A binder at this site on the CinA family protein from Candidatus Egerieicola faced a mixed chemical problem. It had to satisfy the backbone hydrogen-bonding groups of strands, cover greasy valine and tyrosine side chains, and accommodate charges of both signs scattered among them.

Target sequence: MAWEPIIIIEPEHLGLHQTVMEQLLAQHKTIATGESCTGGSLAAWITTLPGASQVFECGVVTYANRIKTKLLGVKPETLEQHGAVSYDTCAQMALGLEKLSGADCNVAITGIAGPEGGTPEKPVGTVFIGLACEGKVWVEKYQLSPAGQDREQVQALARINALQMVNAYLSGTETSSFVTYREE

Starting nanobody (VHH): DVQLVESGGGLVQPGGSLRLSCAASGRTISDYNVGWFRQAPGKEREFVVAILWSGFIADAVSLEGRFTISRDNAKNTVYLQINSLRPEDTAVYYCASSRGADWGGVANEDFWDYWGQGTLVTVSS

Here is the predicted structure of the unmutated complex.
Amino acid sequence: MAWEPIIIIEPEHLGLHQTVMEQLLAQHKTIATGESCTGGSLAAWITTLPGASQVFECGVVTYANRIKTKLLGVKPETLEQHGAVSYDTCAQMALGLEKLSGADCNVAITGIAGPEGGTPEKPVGTVFIGLACEGKVWVEKYQLSPAGQDREQVQALARINALQMVNAYLSGTETSSFVTYREE
Amino acid sequence: DVQLVESGGGLVQPGGSLRLSCAASGRTISDYNVGWFRQAPGKEREFVVAILWSGFIADAVSLEGRFTISRDNAKNTVYLQINSLRPEDTAVYYCASSRGADWGGVANEDFWDYWGQGTLVTVSS
């Protein structure tokens, strides 16, 4: 079955950070975040919960390309050839975050929240979200502004889809989407 | 317009090796993601390995590194080397390509725009 994006926020999505934290606690696992277009709001959402320090290792906001390289090891060639909003950049952000943080779940987000910055090939709402666990990575490409959702709505949808991927991993309902990503 | 043609399938003994080929026309393979999937009898089609436009490789976790992808840009052809063949590797193997703008991830069939007709690999029991 194809992975289904959340593009309409339902009431059960508003508590997803609580659901993920409870699963992390129960499994003795930790989480880290590497954000760009969401500006740190995923980390902020997680840390609204009392007890978040038991599971949350770190959050970095690599807004500039140079910082994606410096902190998360994204190759300059990848950024030059494919841009900051790409499968390869997202995969490298997530795996680099895992190396940096040592966390069990490492969530990376890079995308175009708008209202500016879109192109015909990567319109506003194009967001890549990656999850690195145990040296393997799952990257999904999303369109989060299909009906013209604004910047804040795109950012909210990105946070929700990111934690939905974490929830699917922790609950065991999604395992076949992870790959070993490596240089030739 | 765009065509992918797999070849190299056949009957092999357990422990043997095969190299499958995916010859492309209508597109230059160095500008595309190219991947391999397989479908065993009665099962869903599953991801095996891909070489991305960037030159990076994505491998299915479950396949233990027995599958090696490579490309020959001069021949516009991608190869899948299968080593240490087991009876459970019996499947139709499909080549697929994508410029990488589709929804989903590389292990998801929706990522891939074009598919070949497949080549059958049978590993004797």

Residues are numbered sequentially along each chain, without an antibody scheme. All structures were modeled, and every verdict on binding is a prediction drawn from those models, not a measurement.

## G104V

G104V made a much poorer predicted binder than the starting design. The binder's Gly104, in CDR3, had only grazed the target's strand at Val139 to Lys141, yet valine left no reliable pose. A branched side chain may not have fit so near the strand.

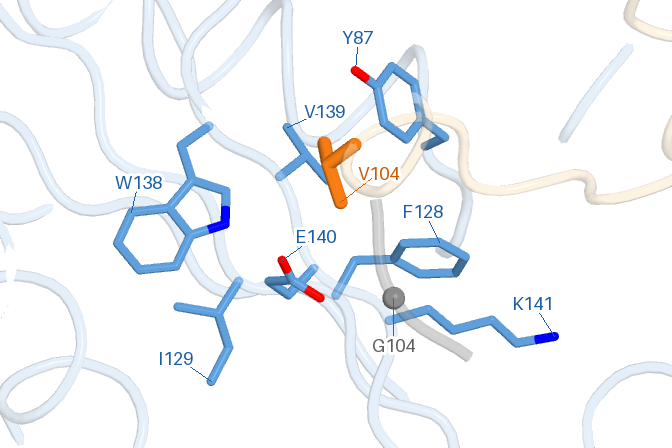
G104V overlaid on the earlier pose near target Val139 to Lys141, with the old side chain gray, the new one orange and target residues blue. Each close-up shows one of several predicted models, with close polar atoms joined by dashes; the description keeps to bonds found in a majority of the models.

## G105K

Next door, G105K also gave a far poorer predicted binder. The binder's Gly105 had hydrogen-bonded through its backbone to the target's Glu140. Lysine might seem a natural partner for that acid, but the complex became uncertain, suggesting that room or backbone flexibility mattered more than charge.

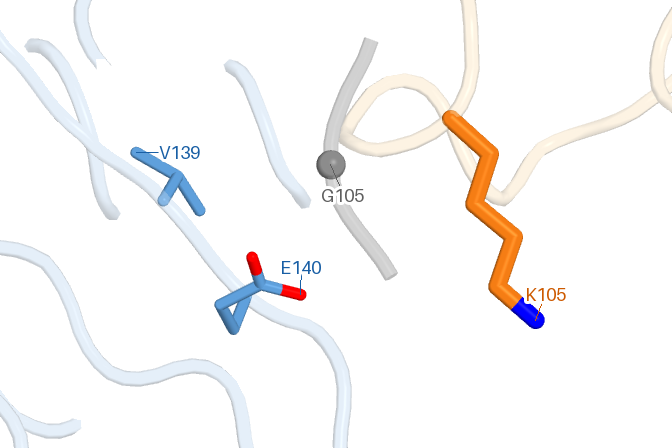
G105K beside target Val139 and Glu140.

## F56P

With F56P, the design was an equally good predicted binder. The binder's Phe56, in CDR2, had rested against target Lys75, Tyr181, Arg182 and Glu183; proline just brushed the last two. The pose shifted, losing CDR2 packing on target His82 and Tyr87 but gaining contacts with Ala2, Tyr181 and the Phe178 backbone. These changes may have canceled out, and the starting design remained the current lead.

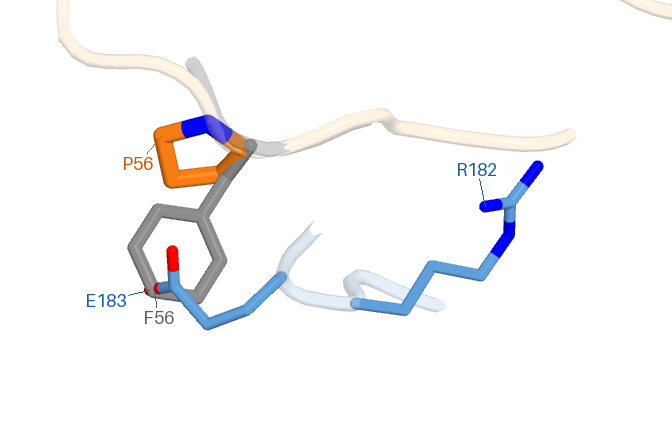
F56P near target Arg182 and Glu183, with the old binder overlaid on the new pose.

## N108I

N108I produced a poorer predicted binder. In CDR3, Asn108 had leaned on the target's Ala2, whereas isoleucine found no lasting partner. The extra hydrophobic surface apparently went unused.

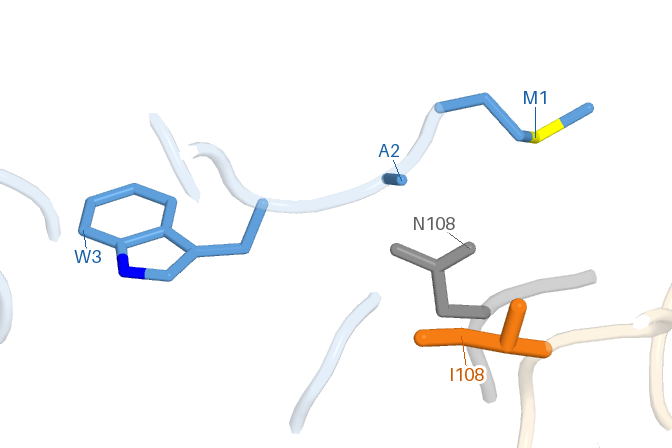
N108I by target Met1, Ala2 and Trp3.

## G100A, D102G and G105I

Together, G100A, D102G and G105I yielded a much poorer predicted binder, with no dependable pose. The binder's Gly100 and Asp102 had lightly touched target Lys141, while Gly105 bonded to Glu140. Filling position 105 was a plausible cause, but the three CDR3 swaps could not be separated.

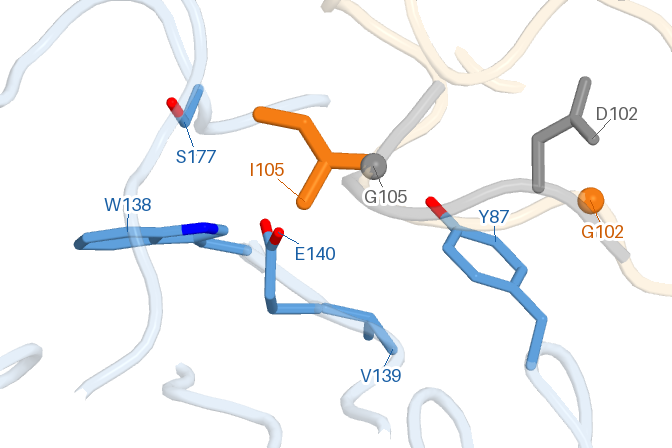
G105I and D102G, with target Tyr87, Trp138 to Glu140 and Ser177.

## A58N, V106I and A107S

The combination of A58N, V106I and A107S was a better predicted binder and became the current lead. In CDR2, Asn58 kept alanine's contact with target Val179, and added packing and a hydrogen bond to Tyr87. In CDR3, the longer Ile106 reached both of those target residues, where valine had reached only Tyr87. Ser107 merely skimmed target Ser176 and Ser177, loosening alanine's contact with the latter.

Hydrogen bonds also appeared from binder Gly55 to the target's Glu184 backbone and from binder Asp59 to Thr180. Fuller coverage of the Tyr87 and Val179 patch may explain the gain, though no swap was tested alone.

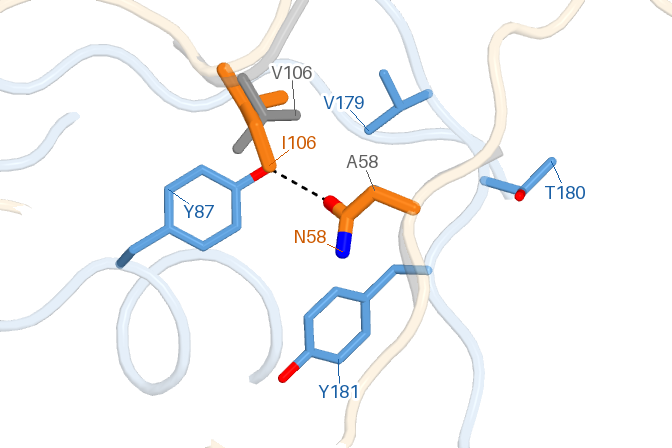
A58N and V106I around target Tyr87 and Val179 to Tyr181.

## D102S, W103Y and G105F

Adding D102S, W103Y and G105F gave a far poorer predicted binder that could not be placed with confidence. The binder's Trp103 had lain across target Lys141, Tyr142 and Gln143, between Asp102's light contact and Gly105's backbone bond. A smaller ring at 103 or new bulk at 105 could each have disturbed that arrangement.

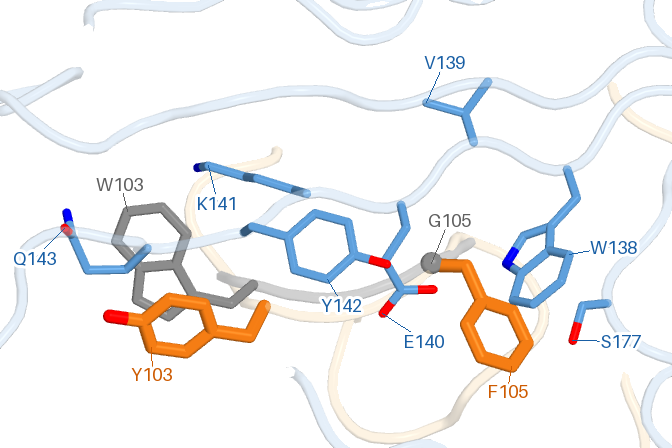
W103Y and G105F along target Trp138 to Gln143.

## F56I

F56I left the design a poorer predicted binder. Isoleucine kept phenylalanine's contacts with target Tyr181 and Glu183 but missed Lys75 and Arg182. Binder Asn58 gained a bond to the target's Thr180 backbone, but binder Ser54 let go of His82 and Asp88, and Gly100 lost a backbone bond to Lys141. The swap seemed to unsettle both loops.

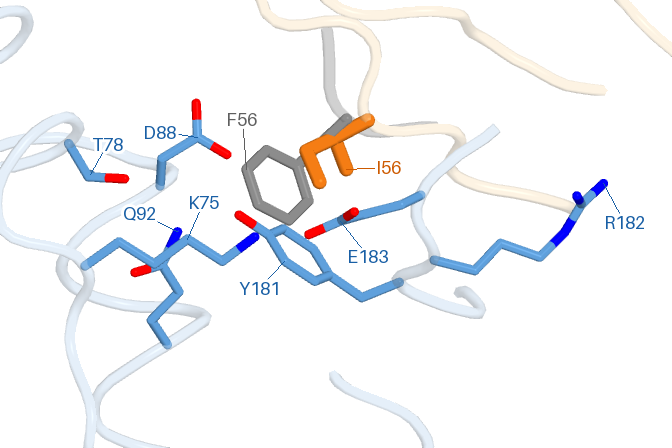
F56I among target Lys75 and Tyr181 to Glu183.

## F56L

A much poorer predicted binder resulted from F56L, with no trustworthy pose. Phenylalanine's flat ring may have suited the long target side chains around it better than either branched replacement. It was not indispensable, however, since proline had broken even in a shifted pose of the starting design.

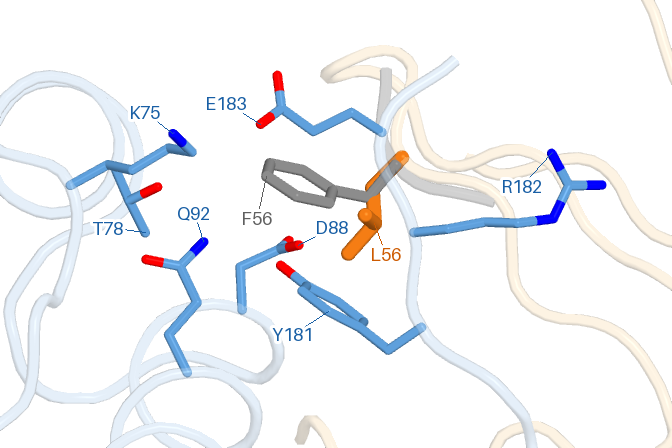
F56L overlaid on the earlier pose near target Lys75 and Tyr181 to Glu183.

## G105F

On its own, G105F was a far poorer predicted binder. The ring packed against target Glu140 and Lys141, replacing glycine's backbone bond, and binder Asp102 gained a salt bridge to Lys122 and a backbone bond to Lys141. However, binder Gly100 lost its bond to Lys141, and Trp103 came off Lys141 and Tyr142. Added bulk appeared to displace the loop's existing grip.

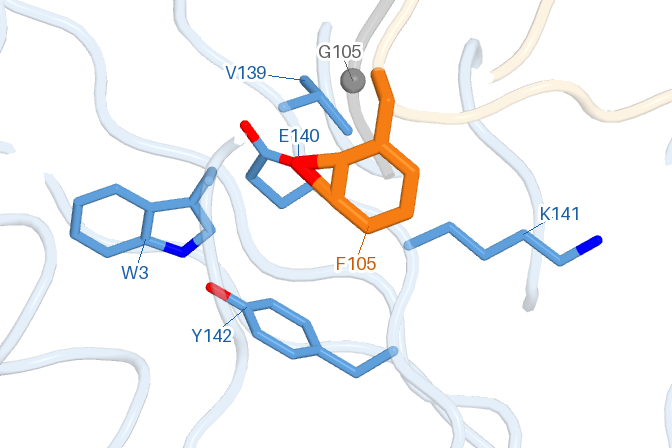
G105F beside target Val139 to Tyr142.

## S54M, G55N and N58T

S54M, G55N and N58T made for a much poorer predicted binder, and no pose was convincing. These CDR2 positions had hydrogen-bonded to target Asp88, Glu184 and Tyr87, respectively. Methionine lacks serine's hydroxyl, asparagine bends less freely than glycine, and threonine has less reach than asparagine, so any could have contributed.

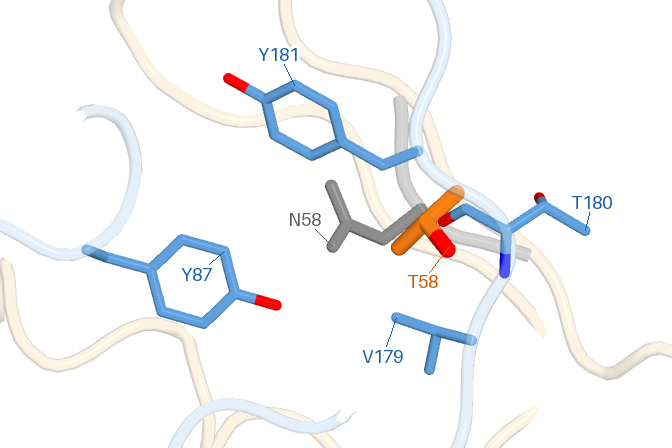
N58T overlaid on the earlier pose near target Tyr87 and Val179 to Tyr181.

## I51D

The I51D variant was a poorer predicted binder. In CDR2, Ile51 had packed against the target's terminal Glu184; aspartate held no stable contact, and binder Asp59 lost a hydrogen bond to target Thr180. Trading a nonpolar side chain for an acid near another acid was probably unfavorable.

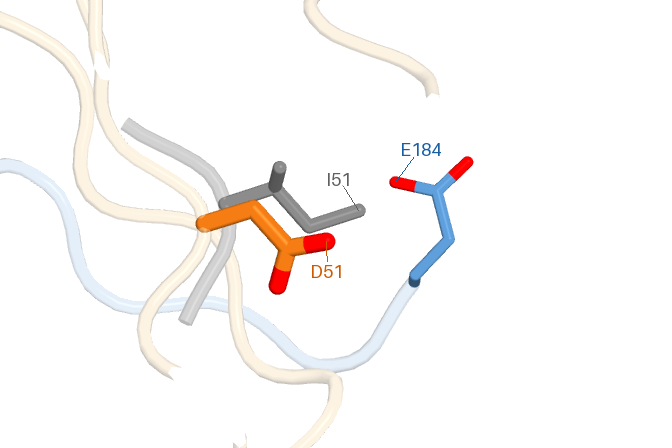
I51D near target Glu184.

## W53E

W53E gave a better predicted binder and took over as the current lead. At this CDR2 position, glutamate packed on the target's His82 just as tryptophan had, so the contacts did not explain the gain. A carboxylate might suit a neighboring histidine, but no new bond was seen.

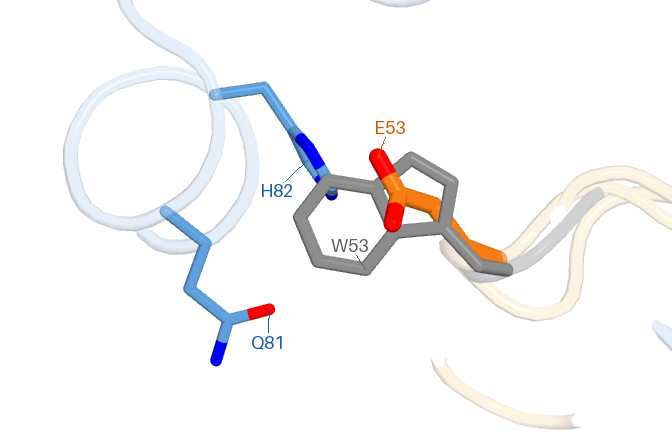
W53E next to target Gln81 and His82.

## G55S, G105F and S107N

Combining G55S, G105F and S107N led to a far poorer predicted binder. Binder Ser55 made a backbone bond with target Glu184, which glycine had by then only grazed, and Asn107 turned a faint contact into a bond to the Ser176 backbone. Phe105 packed on target Trp138, Glu140 and Ser177 in place of glycine's bond.

Meanwhile, binder Asp59 and Gly100 lost backbone bonds to target Thr180 and Lys141, and Trp103 left Tyr142. The CDR3 losses echoed G105F alone, making it the likeliest cause.

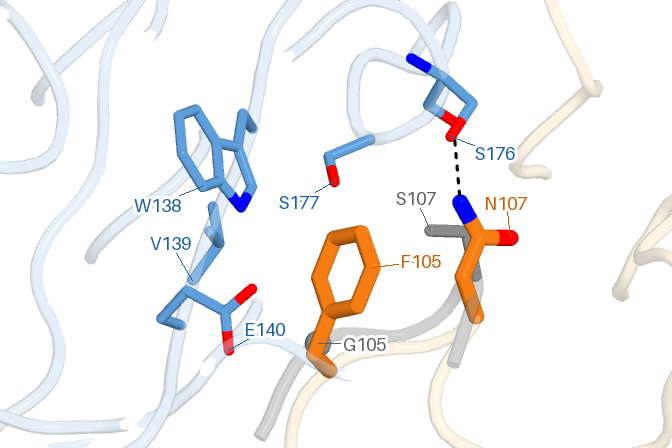
G105F and S107N near target Trp138 to Glu140, Ser176 and Ser177.

## G104D

G104D was a much poorer predicted binder, lacking any credible pose. In the current lead, Gly104 shared a backbone hydrogen bond with target Lys141. With both aspartate and valine faring badly, the position seemed to need glycine's smallness or flexibility.

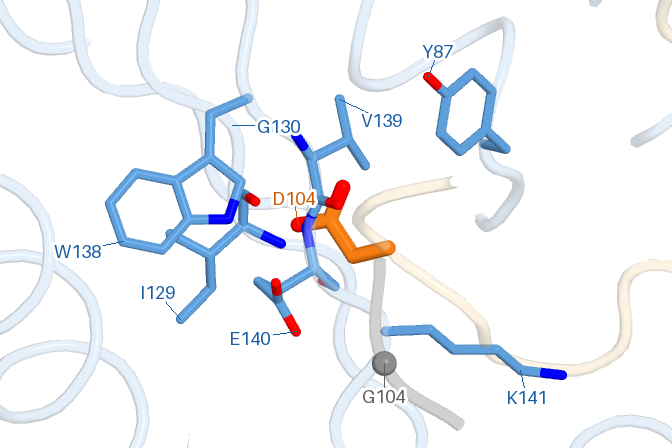
G104D overlaid on the earlier pose near target Tyr87 and Trp138 to Lys141.

## S54D

With S54D, the nanobody became a far poorer predicted binder. Its Ser54 had packed on target His82 and hydrogen-bonded to Asp88, whereas aspartate put a second negative charge beside Asp88. Repulsion probably outweighed a new bond from binder Glu53 to His82.

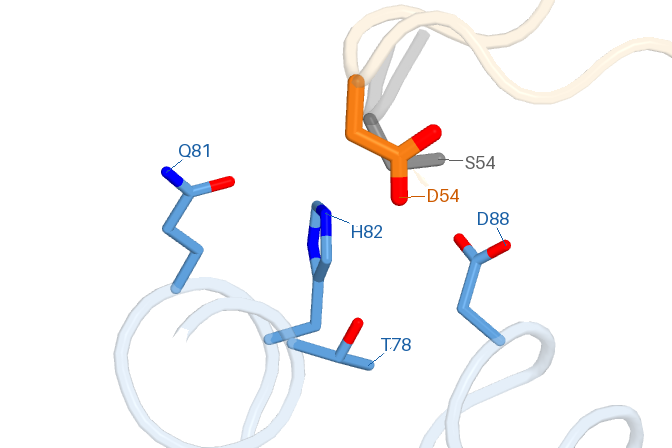
S54D near target His82 and Asp88.

## What the predictions favored

The best design carried W53E, A58N, V106I and A107S. It was a far better predicted binder than the start, with a confidently modeled interface.

Final nanobody: DVQLVESGGGLVQPGGSLRLSCAASGRTISDYNVGWFRQAPGKEREFVVAILESGFINDAVSLEGRFTISRDNAKNTVYLQINSLRPEDTAVYYCASSRGADWGGISNEDFWDYWGQGTLVTVSS

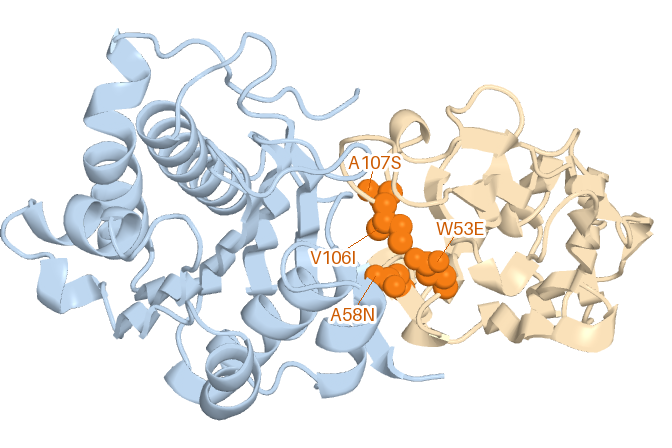
The final complex, with the target pale blue, the binder pale orange and side chains changed from the start as orange spheres.

The predictions favored backbone bonding along two stretches of the target. Binder Gly100, Gly104 and Gly105 met Glu140 and Lys141, with Trp103 lying over Lys141 to Gln143. Binder Ile57 and Asp59 paired with Arg182 and Thr180, and Asp59 added a salt bridge to Arg182.

Polar Asn58 and hydrophobic Ile106, introduced together, covered the target's Tyr87 and Val179, with framework Phe47 and Val61 also on Val179. Elsewhere on the binder, the models preferred nonpolar Ile51, glutamate over tryptophan at 53, a small neutral hydrogen-bond donor at 54, phenylalanine over branched side chains at 56, and asparagine over isoleucine at 108. They disfavored side chains at 104 or 105, acids facing target Asp88 or Glu184, and new packing gained at the cost of CDR3's hold on the strand.